# Nanobody variants against a Bacteroidota nucleotidyltransferase domain protein

The target is a polymerase beta nucleotidyltransferase domain-containing protein from Bacteroidota.

Target sequence: MNKNLNVGLSSCDLESIVKIIKQCSKVNEVILFGSRAKGTFSNGSDIDIALKGENILLNDVLDLSIELEGLNLPYKFDLIIFNRIKEKALIEHISRVGISL

Starting nanobody, numbered sequentially along the chain: EVQLVESGGGLVQPGGSLRLSCAASGFTFSDYYMSWVRQAPGKGLEWVAVIRDDGITKDYVDSVKGRFTISRDNAKKSLYLQMNSLRAEDTAVYYCARVGGPTGRGVYLFRFVRGQGTLVTVSS

Modelled complex:
């Protein structure tokens, strides 16, 4: 992971987030997108994460959401499963400006 | 804005039953997957049960299968957890949670939102 990312999150917080998500073996790529990836974020901006992987199920994302909540960070996490996105504009946005963590 | 208000907790003896309720407001309840999660004293959050927007597709953590039943009433914007054959290890604060649903952009968004919780104590 690039320690010098300027996405409005401390290196410590970013490392904690990635460590939790990568405990799920079905997830092979963690992609930050949205305002933080574009550099248009504010201090209270959500953390938008796309999960790439095979056979990621609802319960997998539930488990990740609960573990991330347990970090007690002052941010709201928005998780999506990349392989299930239907909107082409969103797929293109994530592919173009998304930051692999 | 989004509000989830749990009720029905209390003190019950082992082997007893409780029914938890959750009143939801501030969102289109019928569009969302809903869940019960719990936090035992000194422990982290544990997923208990989930129910899809259809009211039919359900899943449970192994420790409660056969004892707990999740249900929903989309017309009343309400979520329920029937808890039977309660054990001391079921003692926890139980939270109603909105866990995922559609967005206006054709993608399912998983954002965890929970209420204030209701305490269930299982003790002699």

All structures and binding effects described here are predicted by computation, and none has been measured.

1. What does L109V/F112L do to the starting nanobody? Predicted binding is stronger, and this variant becomes the baseline. In CDR3, V109 keeps leucine's contact with target D78 and adds I80, while L112 still meets target E69 but loses I66. Framework W47 also gains a hydrogen bond to target D63. The gains may outweigh the lost packing, though neither edit is tested alone.

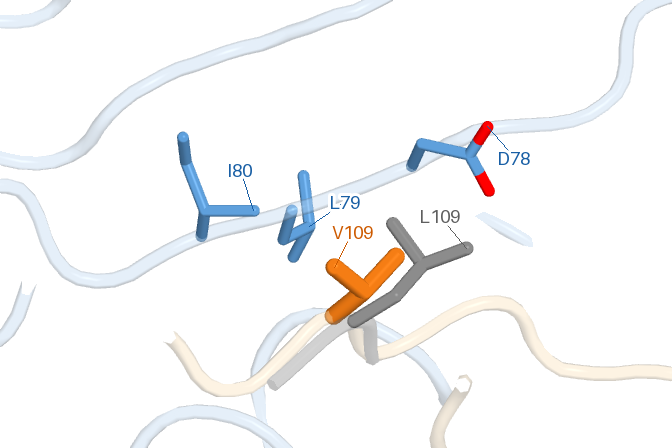
L109V beside target D78, L79 and I80, with the old side chain gray, the new one orange and target residues blue. Each close-up shows one of several predicted models, with close polar atoms joined by dashes; only those that persist from model to model count as bonds in the text.

2. How does V109F/F110I/R111K fare in CDR3? It scores below the baseline and is dropped. F109 keeps valine's partners, but the smaller I110 stops packing against target L58 and L79, retaining V61 and the backbone hydrogen bond to L79. K111 forms a salt bridge with target D46, whereas arginine also reaches D78. Either loss could contribute.

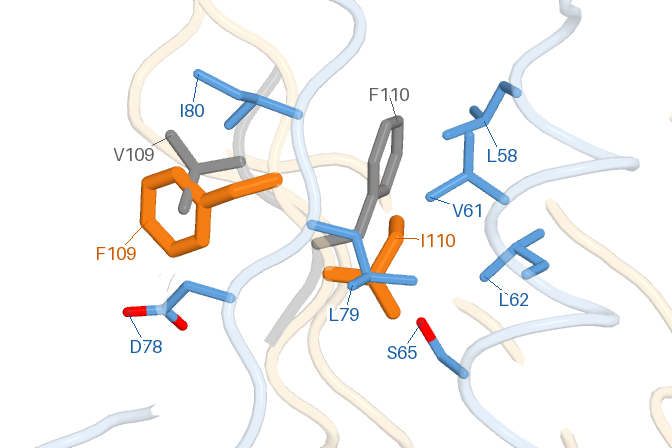
F110I/V109F near target L58, V61, D78, L79 and I80.

3. What follows from V99Y/R105I/F110I? The predicted effect is strongly negative. The variant has no reliable placement, so only the baseline offers clues: V99 rests against target L62, R105 pairs with target E87, and F110 covers a hydrophobic patch. Crowding, lost charge or reduced packing might each matter.

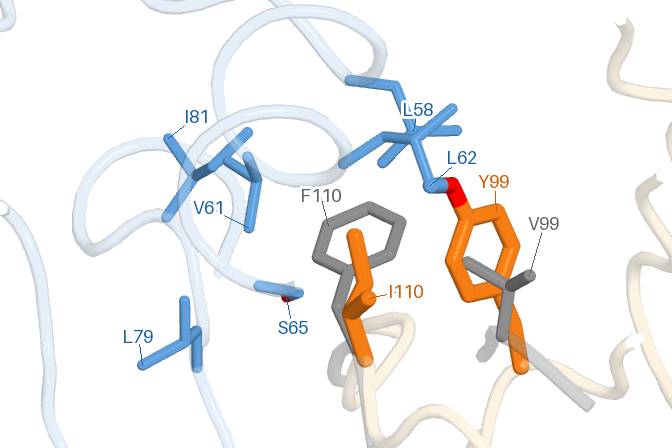
F110I/V99Y near target L58, V61, L62 and L79.

4. Does R105M/G106F/L112T help or hurt? The modelled interaction gets much weaker, and its geometry is uncertain. Methionine cannot replace arginine's salt bridge to target E87, and threonine offers less surface than leucine against target E69. Phenylalanine may also be too bulky where G106 skims target R84, I85 and K86.

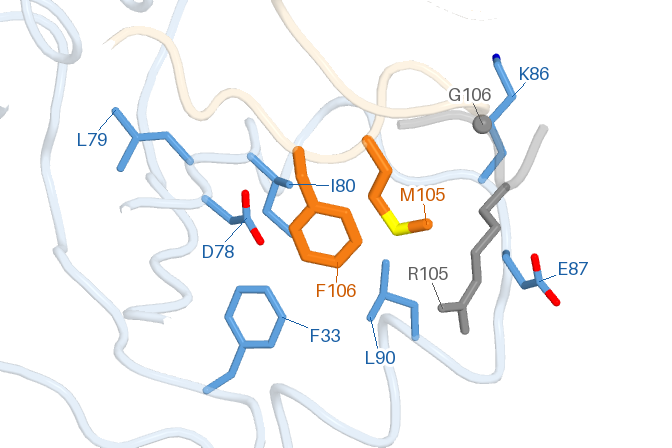
R105M/G106F laid onto the earlier design's pose, near target I80, K86, E87 and L90.

5. Where does G106W/V107L/F110H rank? It scores far below the baseline, with no dependable model of the complex. Glycine again gives way to a large ring, and leucine reshapes a position that contacts target I85. Histidine, more polar than phenylalanine, is plausibly a poorer match for target L58, V61 and L79.

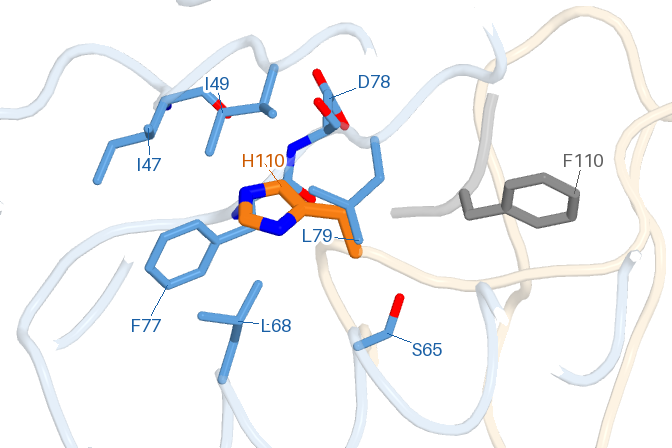
F110H laid onto the earlier design's pose, near target S65, F77, D78 and L79.

6. What happens with R105G/Y108R/L112F? It is predicted to strengthen binding greatly and becomes the baseline. G105 trades the salt bridge for backbone hydrogen bonds with target K86 and E87, perhaps because glycine lets the loops approach closely. F112 regains target I66, while R108, like tyrosine, only brushes target L79 and I80. The credit cannot be divided among the edits.

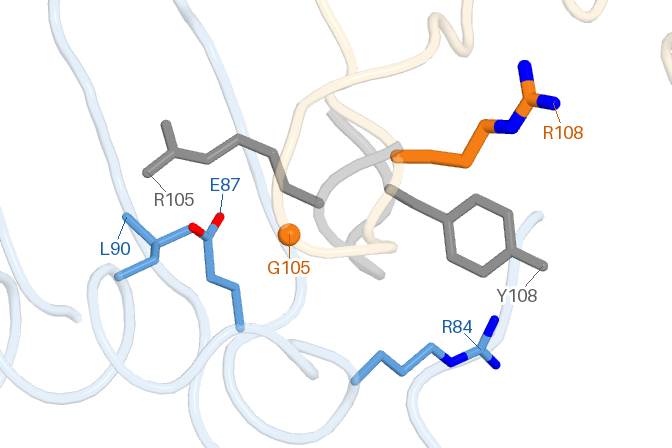
R105G/Y108R near target R84, E87 and L90.

7. How does G105Y/R111Y compare? Predicted binding is much weaker, and the nanobody cannot be placed with confidence. Tyrosine at 105 may disturb the backbone bonding to target K86 and E87. At 111, it removes the positive charge that complements target D46 and D78.

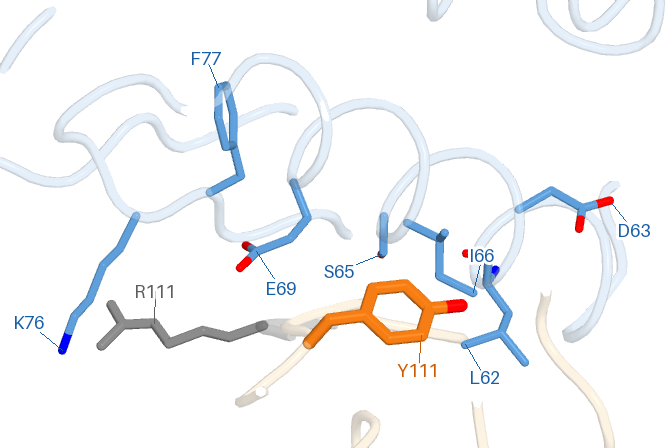
R111Y laid onto the earlier design's pose, near target S65, I66, E69 and K76.

8. What is the effect of V50Y/R108L/R111K? The variant scores far below the baseline. The edited positions explain little: Y50 in CDR2 adds target N59 to L58 and L62, L108 stays peripheral, and K111 keeps the salt bridges but loses arginine's packing. Elsewhere, G105 loses its bond to the backbone of target E87 and V107 leaves target I85, suggesting that CDR3 shifts.

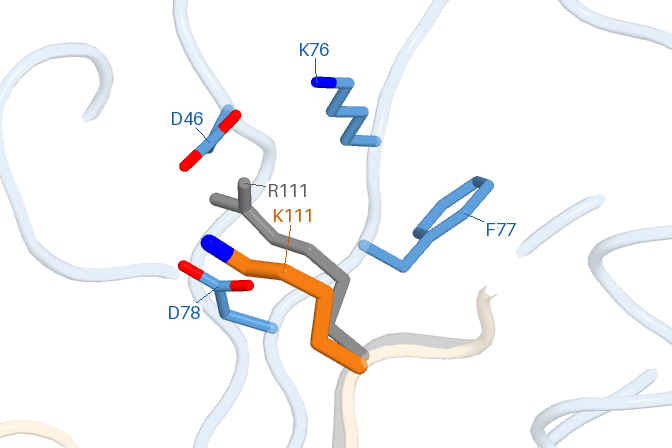
R111K near target D46, K76, F77 and D78.

9. What does G104P/R108Y/V109I change? The predicted effect is large and negative. I109 preserves packing against target D78 and I80, and Y108 makes only glancing contact. P104 has no consistent partner, and neighbouring G105 loses its bond to the backbone of target E87. Proline may restrict the loop, although these small contact changes do not fully explain the drop.

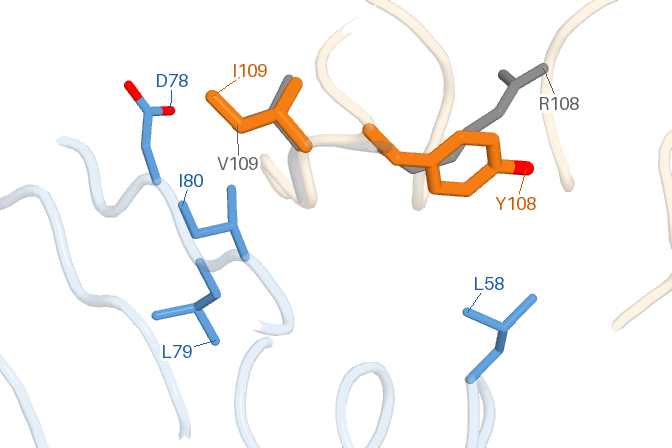
V109I/R108Y near target L58, D78, L79 and I80.

10. How does Y33V/D59R/R108L, spanning all three CDRs, perform? It is predicted to weaken binding sharply, and no trustworthy arrangement emerges. In the baseline, Y33 lies against target L58 and binder D59 hydrogen-bonds to target N59. Valine may be too short for the first contact, and the long, positive arginine ill suited to the second.

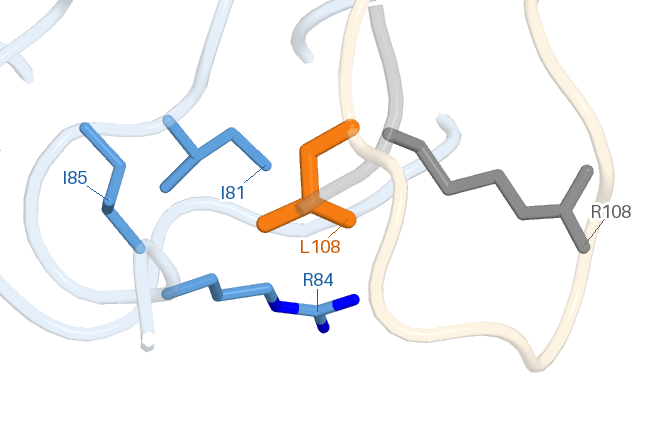
R108L near target I81, R84 and I85.

11. What comes of V99Y/R108S/R111K? The modelled interaction gets far weaker, leaving the new contacts unresolved. As in step 3, tyrosine may overfill the space that V99 occupies against target L62. Losing the arginines at 108 and 111 could contribute too.

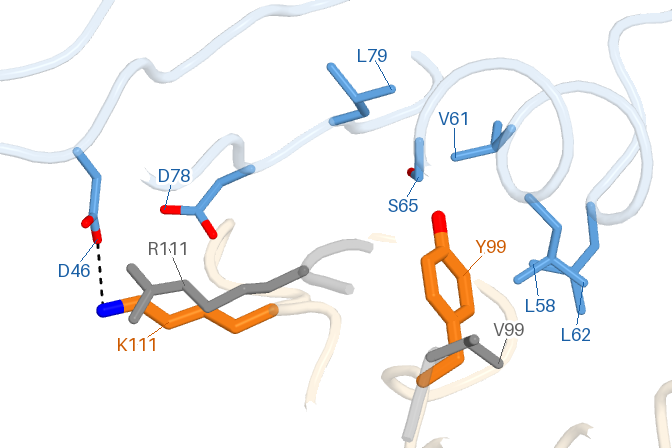
R111K/V99Y near target D46, L62, D78 and L79.

12. Which way does G105S/R108Y/F112L move the prediction? Predicted binding is weaker. S105 touches target E87 but lacks glycine's backbone hydrogen bonds, a plausible cause. Little else seems lost: Y108 remains marginal, L112 here retains target I66 and E69, and binder D59 gains packing against target N59.

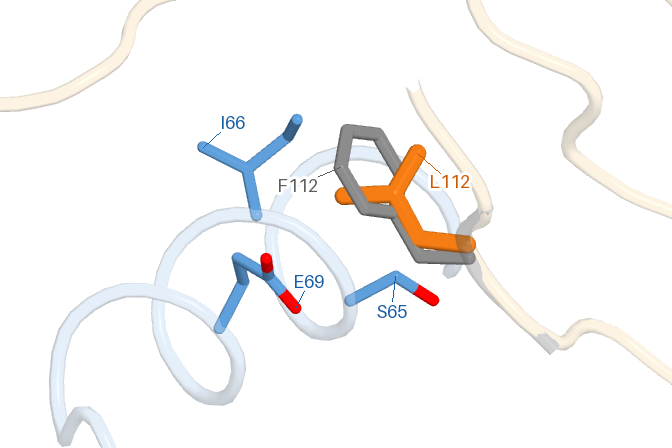
F112L near target S65, I66 and E69.

13. What about G105S/V107A/R108Y? It scores far below the baseline. A107 gives up valine's packing against target I80, R84 and I85, and S105 only grazes the target. Y108 gains target L58, but binder V37 and V50 lose target I66 and L62, respectively. Comparison with step 12 suggests that alanine is too small at 107, though position 112 also differs.

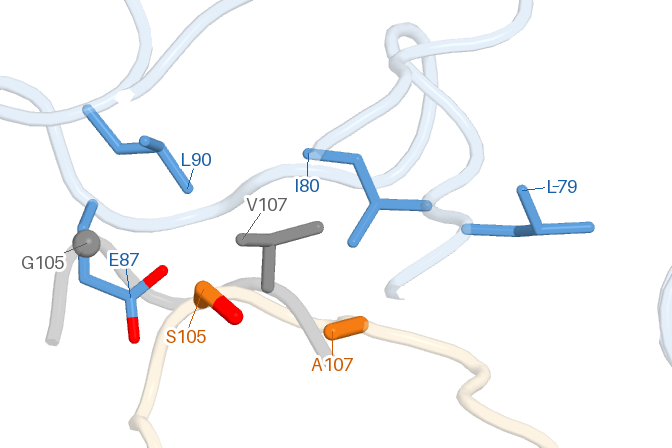
V107A/G105S near target L79, I80, E87 and L90, with the old binder laid onto the new pose.

14. How does the design respond to G104E/G105R/F110Y? The predicted effect is positive, and these edits join the baseline. R105 exchanges backbone bonds for a salt bridge with target E87 and packing that extends to L90. Y110 keeps phenylalanine's contacts and adds packing against target L79. E104 finds no lasting partner, and R111 loses its bridge to target D46. The gain may come from 105 or 110, but neither is isolated.

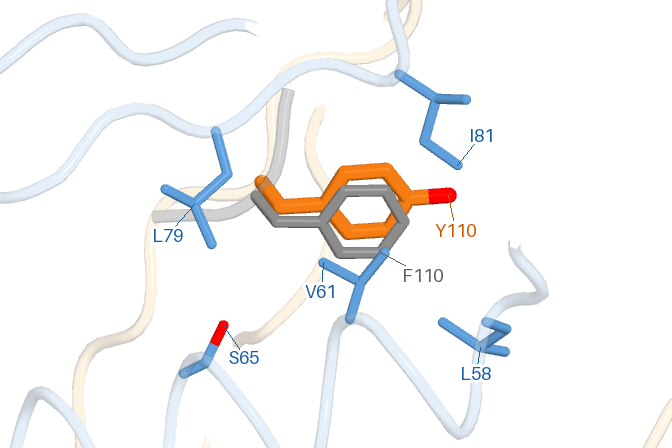
F110Y near target L58, V61, S65, L79 and I81.

15. What does S35W/D59Y/R108V bring? Predicted binding is far weaker, with no convincing bound position. S35 in CDR1 lies just within reach of target L62, where tryptophan may not fit. Replacing binder D59 also puts its hydrogen bond to target N59 at risk, while R108 has little direct contact to lose.

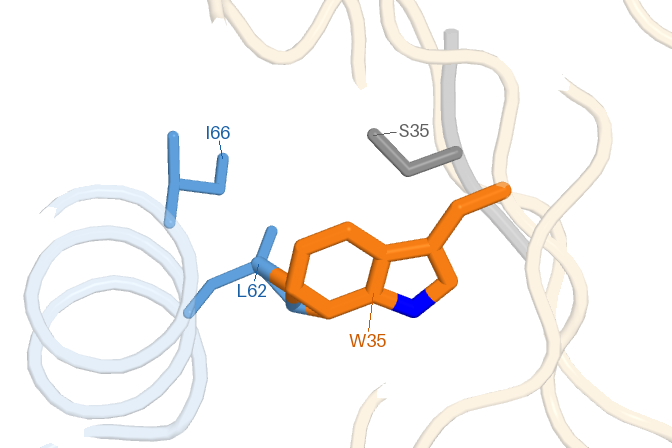
S35W near target L62 and I66.

16. Is D59H/R111L a gain or a loss? It is predicted to weaken binding substantially, and the placement is unreliable. Both edits alter polar contacts. Histidine may not reproduce aspartate's hydrogen bond to target N59, and leucine cannot form a salt bridge with target D78.

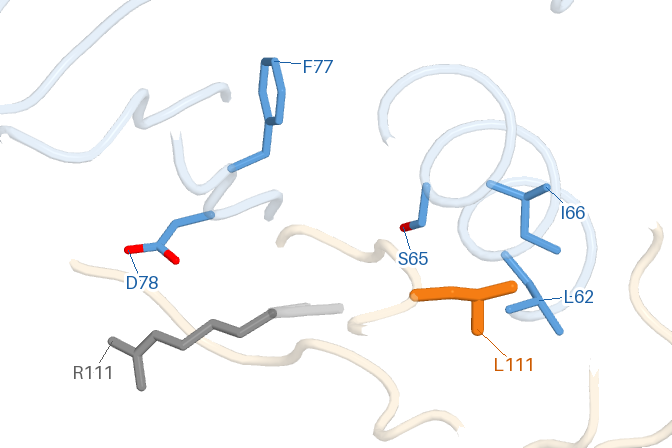
R111L laid onto the earlier design's pose, near target L62, S65, I66, F77 and D78.

17. How does V99Y/F112K turn out? It scores far below the baseline and, like the other V99Y variants, has no well-defined pose. Besides possible crowding at target L62, it replaces the ring lying across target S65, I66 and E69. Lysine might pair with E69 in principle, but offers no comparable flat surface.

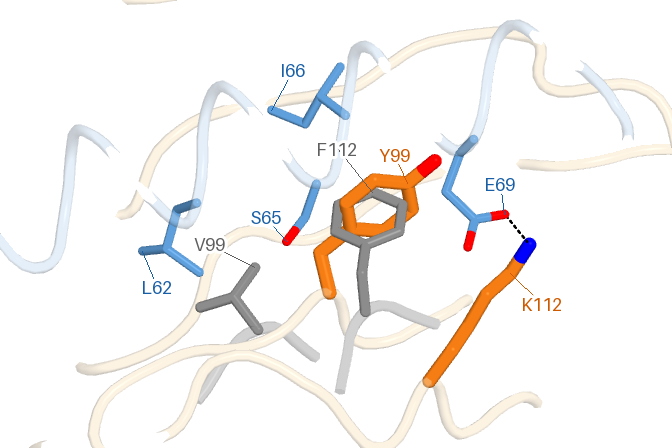
V99Y/F112K near target L62, S65, I66 and E69.

18. What results from D59Y/R111E/F112K? The modelled interaction gets much weaker. The nanobody sits differently, with Y59 against target L62 and I66 and hydrogen-bonded to D63. Neither E111 nor K112 holds a steady contact. Repulsion from target D78 and loss of the ring at 112 may undermine the earlier arrangement.

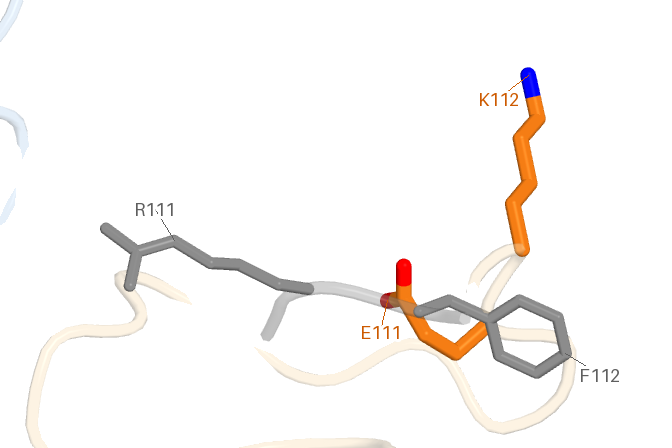
F112K/R111E with the old binder laid onto the new pose and no target residue close enough to draw.

The best design overall comes from step 14 and scores far above the start. It carries steps 1, 6 and 14 forward. Because positions 105 and 112 return to their starting residues, the net edits are G104E/Y108R/L109V/F110Y.

Final sequence: EVQLVESGGGLVQPGGSLRLSCAASGFTFSDYYMSWVRQAPGKGLEWVAVIRDDGITKDYVDSVKGRFTISRDNAKKSLYLQMNSLRAEDTAVYYCARVGGPTERGVRVYRFVRGQGTLVTVSS

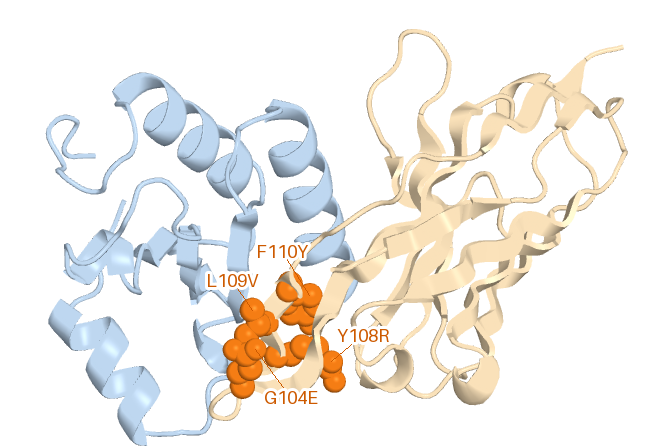
The final complex, with the target pale blue, the binder pale orange and side chains that differ from the start as orange spheres.

What does this target want from a binder? The predictions favor hydrophobic cover for its helical residues L58, V61, L62 and I66, supplied by binder Y33, V37, L45, W47, V50 and V99, together with tyrosine or phenylalanine at 110 and phenylalanine at 112. Along the target's strand, they favor valines at binder 107 and 109 beside target I80, and a backbone hydrogen bond from 110 to target L79.

Polar contacts surround this core. Binder R111 and R114 pair with target D78 and E69, and binder D59 and W47 hydrogen-bond to target N59 and D63, respectively. Position 105 can engage target E87 through arginine's charge or glycine's backbone. R108 appears in the highest-ranked designs, though its contacts do not explain why.

The predictions disfavor variants with large rings at binder 35, 50, 99 or 106, proline at 104, alanine at 107, isoleucine or histidine at 110, lysine at 112, or replacements for D59 or R111. Each of these comes combined with other edits, so the individual cautions remain inferences.